Researcher: The target is dihydrofolate reductase from Bacillota: MDRKVILYIAMSIDGFIARKNGDVDWLEGDGSDEKADMGYEDFYEDIDTVIMGRTTYEQILTFGEYPYKGSKGYVYTSKDTDNNEDVVFTKEKPEELIDRLKKNDGKNIWVVGGSLIIDEFIKKNLIDEYVISIIPTILGDGIPLFRGNDSQMEFKLDKHEMVNGIVLLYYSKRINNK

The starting minibinder is: HEEESSREELARLRRLLLEARNSPNPREWFREHRREFIELLRRMRRSGHFRDITAIQIIMIAVMLDYFFRRMPRDQ

A model of the two together, with the target as the first chain:
């Protein structure tokens, strides 16, 4: 089974994931379709591994119980930290981790965040599928999803959906980039 | 007071998230309580409790669109 590394995230029409001050008050549909299903549950059913930074992990725990039970968790940290039942703390280079995970059978791998981990995975070309929700807002400025250090990348649109004025785009990489 | 206020804000955030999760219609519940939720997050960010927006973004999207809290036919 070919495992995919997936980025699942929302951004404004003009490419920002938050305001400069970190506010996400703009994450809102246009109110046109209250009943549509975004498909998050179907997405997560195909996930057996999550990857995140230590700050993301700690902040997720402030919301309540660890939400990714049933998946293997990897948390990047420079600190020596004992693993627990939910996660393995790691300093492994991302490309080495992904290579090791892809050598085994399994479901897909979700890169949860934060923004620095996402940026590193993008720059190292480790993301196989981009699932991007376009929020119907132009922010004008903010924290970009794409920070401009990457080579040109080309994609194939696999699927799109629309929920409450939000467009979900499912992109996979094209292998022949010329 | 500041430490006590910060603990109360975290507890209130957790209660709001649990209320949304347990609502029969989390998207409508969130729409009705969106202003309160956003203002709480702003206060907590100003005090330095939240530094990673991707965790917040995932929760916001799930609550806003209710797909994170929707009862799944496949789970029944």
């Amino acid at each position: 089974m070919d495992r995919k590394v997936i980025l699942y995230i929302a951004m404004s029409i003009d490419g920002f994931i938050a305001r400069k001050n970190g506010d996400v008050d703009w994450l809102e549909g246009d109110g046109s379709d209250e009943k549509a299903d975004m498909g998050y549950e179907d997405f997560y059913e195909d996930i057996d591994t999550v990857i995140m930074g230590r700050t993301t992990y700690e902040q997720i725990l402030t919301f309540g119980e660890y939400p990714y039970k049933g998946s293997k968790g990897y948390v990047y940290t420079s600190k020596d930290t004992d693993n627990n039942e939910d996660v393995v703390f790691t300093k492994e280079k991302p490309e080495e981790l992904i290579d090791r995970l892809k050598k085994n059978d399994g479901k897909n791998i979700w890169v949860v965040g934060g923004s620095l981990i996402i940026d590193e995975f993008i720059k190292k070309n480790l993301i196989d599928e981009y699932v991007i929700s376009i929020i119907p807002t132009i922010l004008g400025d903010g924290i970009p999803l794409f920070r401009g250090n990457d080579s040109q990348m080309e994609f194939k649109l696999d699927k799109h959906e629309m929920v409450n004025g939000i467009v979900l785009l499912y992109y996979s990489k094209r292998i022949n980039n010329k | 007071h500041e430490e006590e206020s910060s603990r109360e804000e975290l507890a209130r955030l957790r209660r709001l998230l649990l209320e949304a999760r347990n609502s029969p219609n989390p998207r409508e519940w969130f729409r009705e309580h969106r202003r309160e939720f956003i203002e709480l997050l702003r206060r907590m960010r100003r005090s330095g409790h939240f530094r990673d927006i991707t965790a917040i973004q995932i929760i916001m999207i799930a609550v806003m669109l209710d797909y994170f809290f929707r009862r799944m036919p496949r789970d029944q």

Modeller: All structures and effects here come from a prediction model, and none has been measured.

Researcher: What does L10I+Q57N do, in the binder's first and third helices?

Modeller: Predicted affinity falls. One change moves a side-chain branch and the other shortens an amide, but neither design has a reliable placement on the target, so contacts cannot explain the drop. The starting design remains the template, the best so far, on which each variant is built and judged.

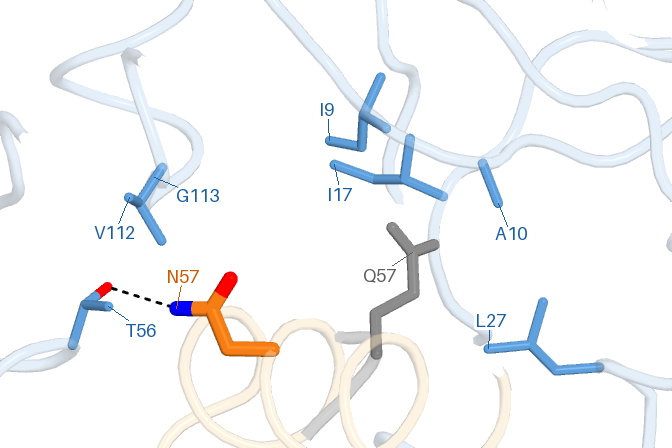
Q57N near target A10, I17 and L27, with the old side chain gray, the new one orange and target residues blue. Here and below, any dashes link polar atoms that lie close in one sampled model; some don't hold up in repeat predictions, and the text doesn't count them.

Researcher: And M72L, near the binder's C-terminus?

Modeller: Predicted affinity is about level. One hydrophobic loop residue replaces another, the placement stays uncertain, and the template keeps its methionine.

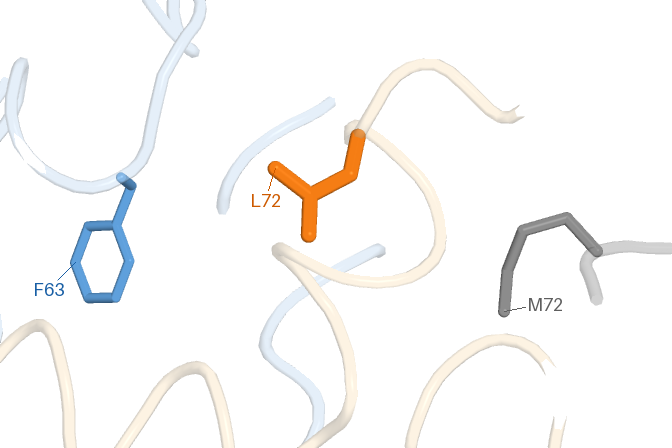
M72L beside target F63, with the old binder overlaid on the new pose.

Researcher: What about L65F+Y67F, in the loop after the third helix?

Modeller: There is little change in predicted affinity. Adding a ring at 65 and removing a hydroxyl at 67 leaves the docking unresolved, and neither change is kept.

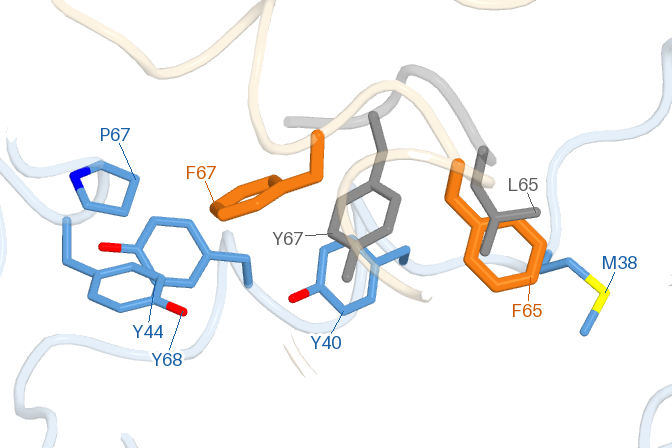
L65F and Y67F near target M38, Y40 and Y44, with the old binder superimposed on the new pose.

Researcher: How does T54L+I56V fare in the third helix?

Modeller: It lowers predicted affinity. The binder loses a hydroxyl at 54 and some bulk at 56, but without a dependable complex I cannot say which matters.

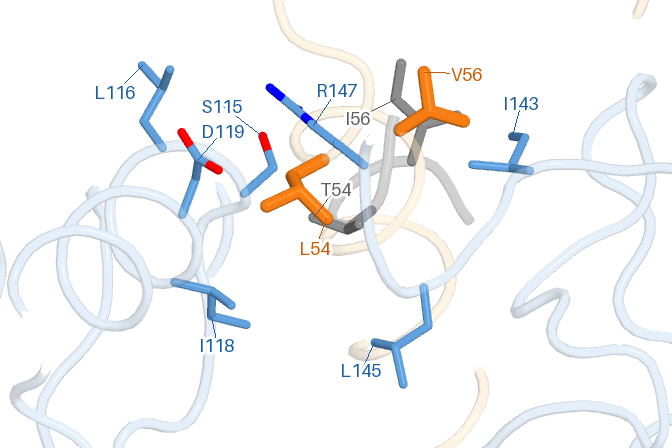
T54L and I56V with target S115, I118 and I143, the old binder overlaid on the new pose.

Researcher: R27K+F68Y pairs a change in the second helix with one in the tail. What happens?

Modeller: Predicted affinity drops. Both are conservative, keeping a positive charge and an aromatic ring respectively, and the model offers no trustworthy contacts to account for the loss.

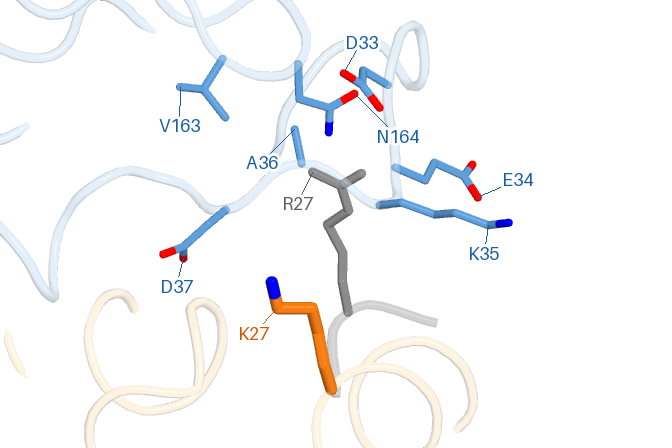
R27K near target E34, K35 and D37.

Researcher: What if the third helix takes A55F?

Modeller: The variant falls in predicted affinity. Phenylalanine needs far more room than alanine, though with the placement still uncertain, crowding is only a guess.

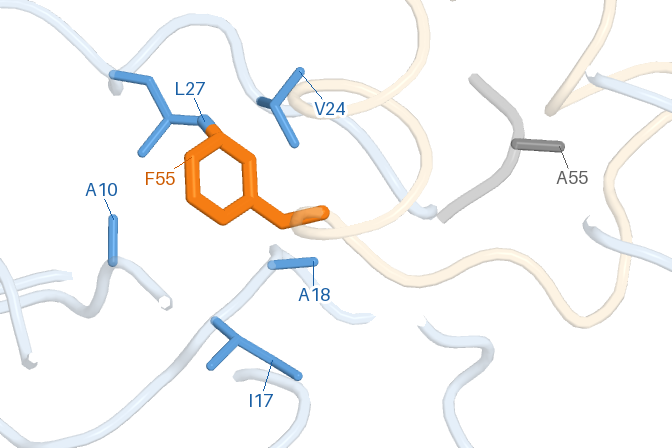
A55F near target I17, V24 and L27, with the old binder superimposed on the new pose.

Researcher: And I53H+F68V?

Modeller: Down goes the predicted affinity. The third helix gains a polar ring and the tail loses an aromatic one, but no reliable interface separates their effects.

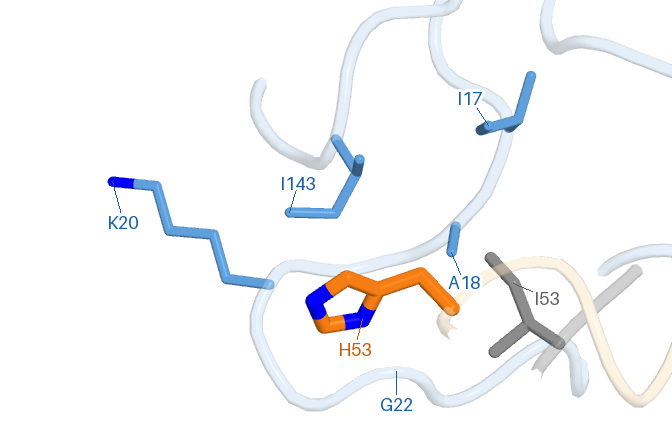
I53H near target A18, G22 and I143.

Researcher: What does D75S do at the end of the tail?

Modeller: Predicted affinity declines. The change removes a negative charge from the binder, and the unsettled docking gives no reason why that should hurt.

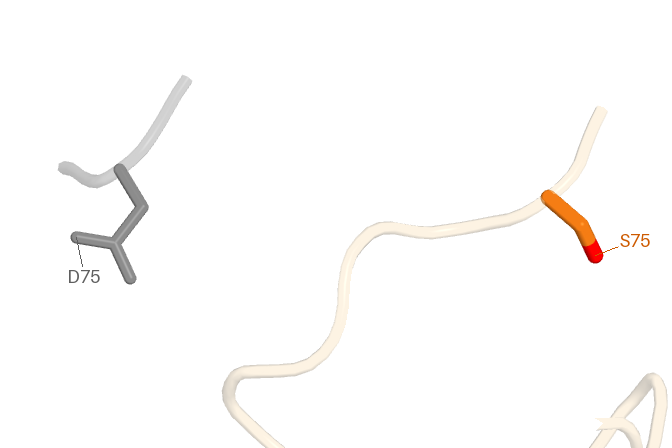
D75S, with the old binder overlaid on the new pose and no target residue near enough to draw.

Researcher: And R51N, in the loop before the third helix?

Modeller: This lowers predicted affinity. A long, charged side chain becomes short and neutral, with no dependable contacts to interpret. The template is still the starting design.

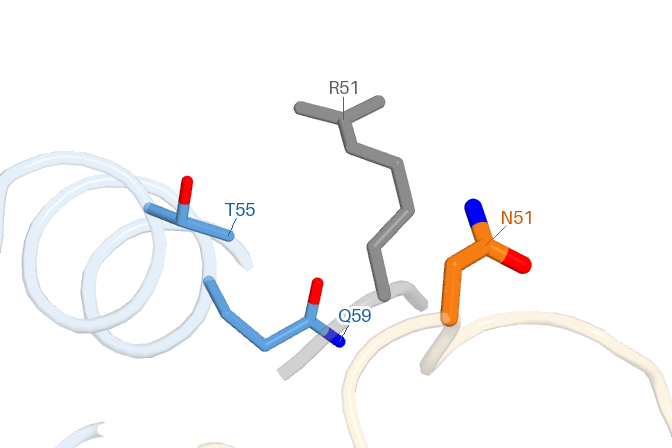
R51N beside target T55 and Q59.

Researcher: What comes of L17M+F50L+Q57N+A62Q?

Modeller: Predicted affinity rises, and the binder now has a credible placement. Its M17 in the first helix and L50 in a loop both rest against target F63, with L50 also meeting Q59. In the third helix, N57 hydrogen-bonds to the backbone of target I17 and touches L27, while Q62 hydrogen-bonds to target Y68 and lies against W110.

Hydrophobic cover for an aromatic ring, together with amides that find polar partners, plausibly fixes the orientation. No single change can take the credit, and Q57N also appeared in the first variant, where predicted affinity fell. This becomes the template.

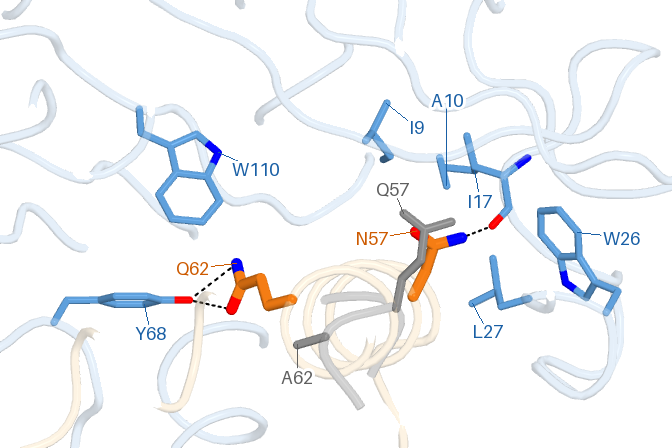
Q57N and A62Q among target I17, L27, Y68 and W110.

Researcher: Building on that, what about N25S+I53P?

Modeller: The pair raises predicted affinity. Binder position 25, in a loop, has no lasting target contact either way. At the start of the third helix, I53 touched target A18 and G22, whereas P53 touches G22 and I143. Elsewhere, binder R31 gains a salt bridge to target E34, T54 reaches target I17 and M72 reaches target E65, while binder I61 leaves target I9.

Proline often suits a helix's first turn and may adjust how this one sits, but its effect cannot be separated from the serine's. Both join the template.

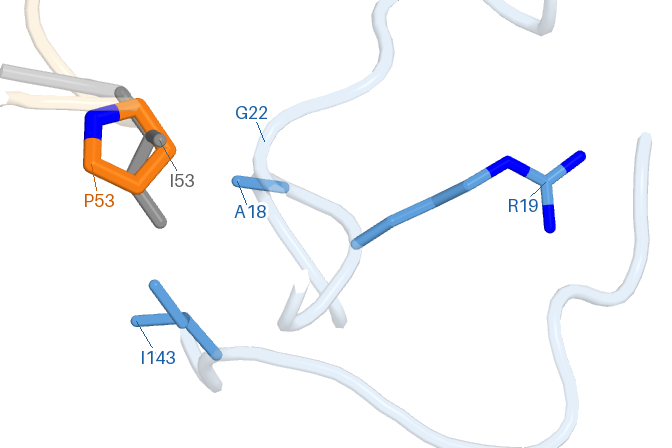
I53P near target A18, G22 and I143.

Researcher: How does L41Y+R45M+R51L+R70I compare?

Modeller: Predicted affinity falls steeply, and the placement becomes unreliable. In the template's second helix, L41 lies against target F63 and R45 hydrogen-bonds to the backbone of target N21. In the loops, R70 forms a salt bridge with target E41, and R51 bonds through its own backbone to target Q59.

Hydrophobic replacements cannot reproduce the side-chain bonds of R45 and R70, and tyrosine may fit poorly at 41. Any of these could contribute, and the template stays.

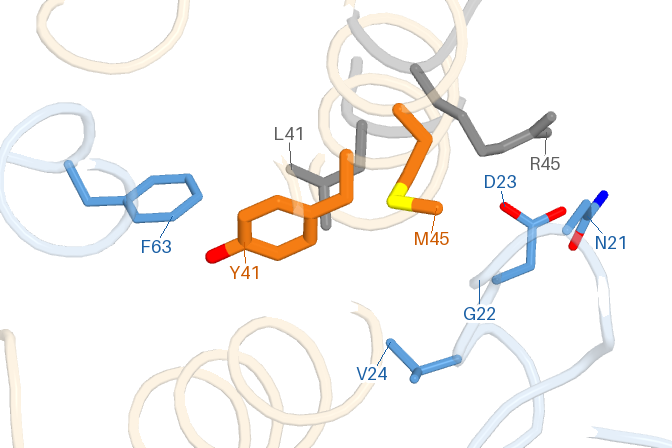
R45M and L41Y near target N21, G22, D23 and F63.

Researcher: And R34Q+R42K+R45M+N57Q, mostly in the second helix?

Modeller: There is a large fall in predicted affinity, with no dependable docking left. The template's R34 pairs with target E28 and bonds to the backbone of D25 and L27. Its R42 pairs with target D23 and D25, and its N57 bonds to the backbone of target A10 and I17.

The variant removes positive charge facing an acidic loop, including R45 again, and lengthens the amide at 57. Either could disrupt the fit, so I cannot single out a cause or keep any of the changes.

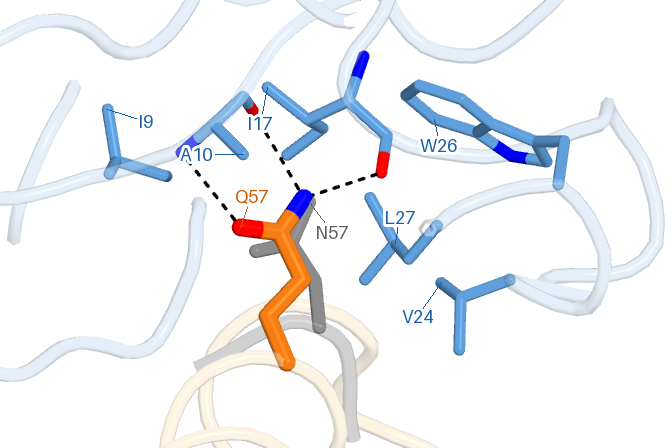
N57Q among target A10, I17, W26 and L27.

Researcher: What does E28R do in the binder's second helix?

Modeller: It reduces predicted affinity. Neither side chain holds a consistent contact with the target, although distant binder T54 loses touch with target I143. The contacts do not really explain the result, but extra positive charge is evidently not favored everywhere on this helix. The template keeps glutamate.

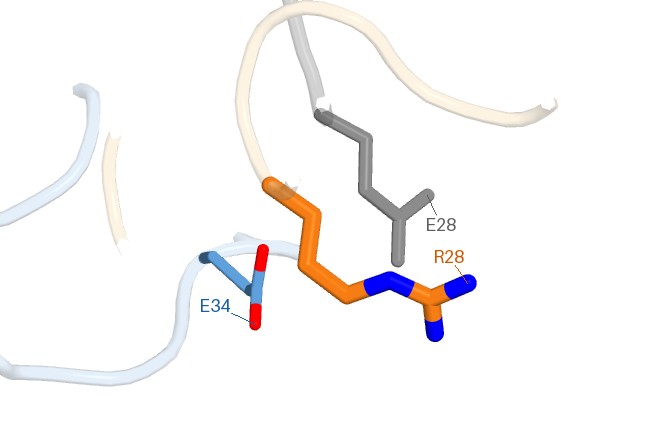
Binder change E28R near target E34.

Researcher: And I56K, in the third helix?

Modeller: Predicted affinity plunges, and the model can no longer place the binder reliably. The template's I56 nestles against target V24, Q59 and F63. Lysine probably brings a charge into this largely hydrophobic spot without a partner to offset the loss of water. With only one change, the loss belongs to this position, and isoleucine stays.

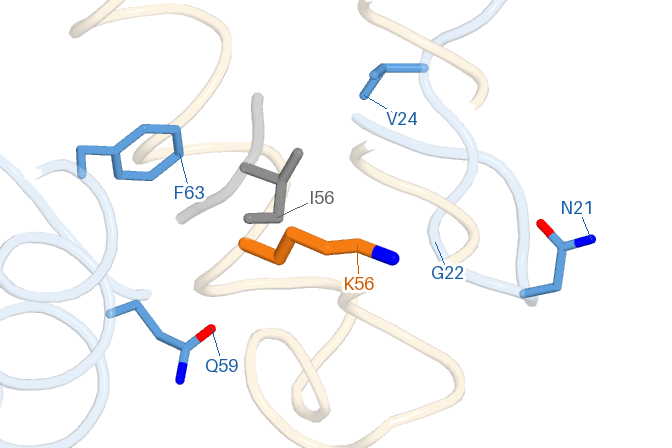
I56K near target V24, Q59 and F63.

Researcher: What happens with L13F+I58K+R70Q+P73L?

Modeller: A sharp drop in predicted affinity follows, and the docking turns uncertain. In the template, L13 meets target T62 and F63, I58 meets target V112, and R70 pairs with target E41, while P73 only grazes target E65. A charge beside valine, a bulkier residue at 13 and a lost salt bridge are all possible causes. None of the changes is kept.

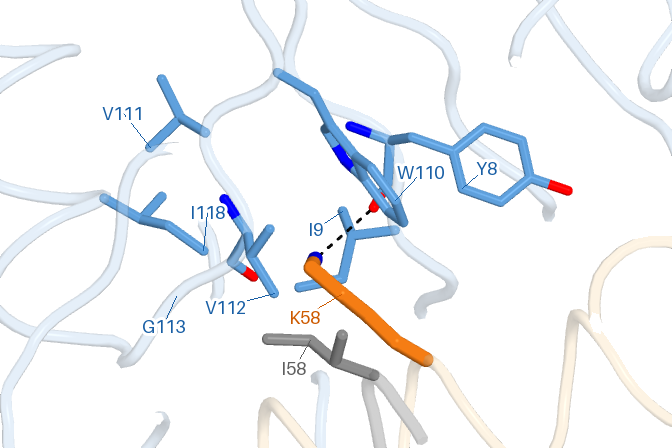
I58K near target Y8, W110 and V112.

Researcher: What about L13E alone, in the first helix?

Modeller: Predicted affinity falls a long way, and the placement is lost. Leucine's contact with target T62 and F63 is nonpolar, and a carboxylate is a poor substitute, especially on an acidic target. Phenylalanine here was also part of a large fall, so shape may count too, but only glutamate is tested alone. The template keeps L13.

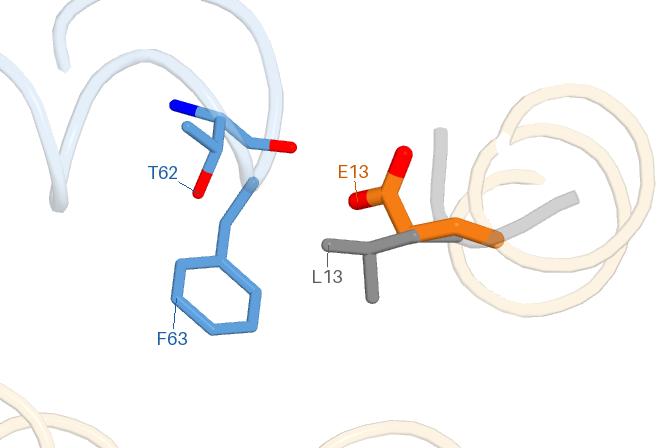
L13E beside target T62 and F63.

Researcher: And L65S, just after the third helix?

Modeller: Predicted affinity rises sharply. Binder L65 lay against target M38 and Y40. Serine still touches Y40, and adds hydrogen bonds to target D37 and the backbone of G39 and Y40. A small hydroxyl-bearing side chain probably satisfies polar groups that leucine could only cover. Phenylalanine, tried with Y67F before the binder had a firm placement, offered no such group and brought no gain.

The wider interface shifts too. Binder R27 gains a bond to the backbone of target K35, and D52 meets target T56 and Q59. Binder R42, P53 and T54 lose close contact with target D23, G22 and I17, respectively. The serine is kept.

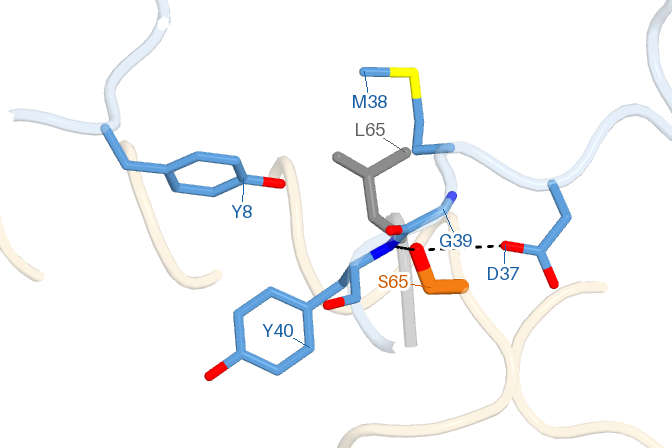
L65S among target D37, M38, G39 and Y40.

Researcher: Which design is best overall?

Modeller: That one, which carries L17M+N25S+F50L+I53P+Q57N+A62Q+L65S. Its predicted affinity is far above the starting design's, and its interface is modelled with confidence.

Its sequence is: HEEESSREELARLRRLMLEARNSPSPREWFREHRREFIELLRRMRRSGHLRDPTAINIIMIQVMSDYFFRRMPRDQ

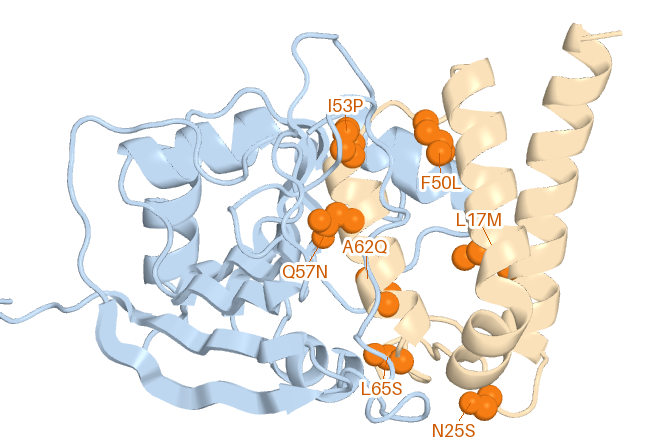
The whole final complex, with the target pale blue, the binder pale orange and side chains that differ from the start as orange spheres.

Researcher: So what does this target want from a binder?

Modeller: The predictions favor hydrophobic cover around target F63, supplied by binder L13, M17, F37, L41, I56 and I59. Single changes give the clearest support to leucine at 13 and isoleucine at 56. Further along the third helix, I58 lies against target W110 and V112, and M60 against V24 and L27.

They also favor short polar side chains where target backbone is within reach. Binder S65, beside target D37 to Y40, is the one gain traced to a single change. Binder N57 bonds to the backbone of target A10 and I17, and the longer Q62 now bonds to target Y40, but both arrived with other changes, as did the helix-starting P53.

Along the second helix, the modelled interface uses arginines facing acidic residues: binder R27, R31, R34, R42 and R45 pair with target D37, E34, E28, D25 and D23, respectively. That support is less direct, since none was changed alone.

The predictions argue against placing charges in the hydrophobic contacts, stripping several interface arginines at once, or adding positive charge where it finds no partner.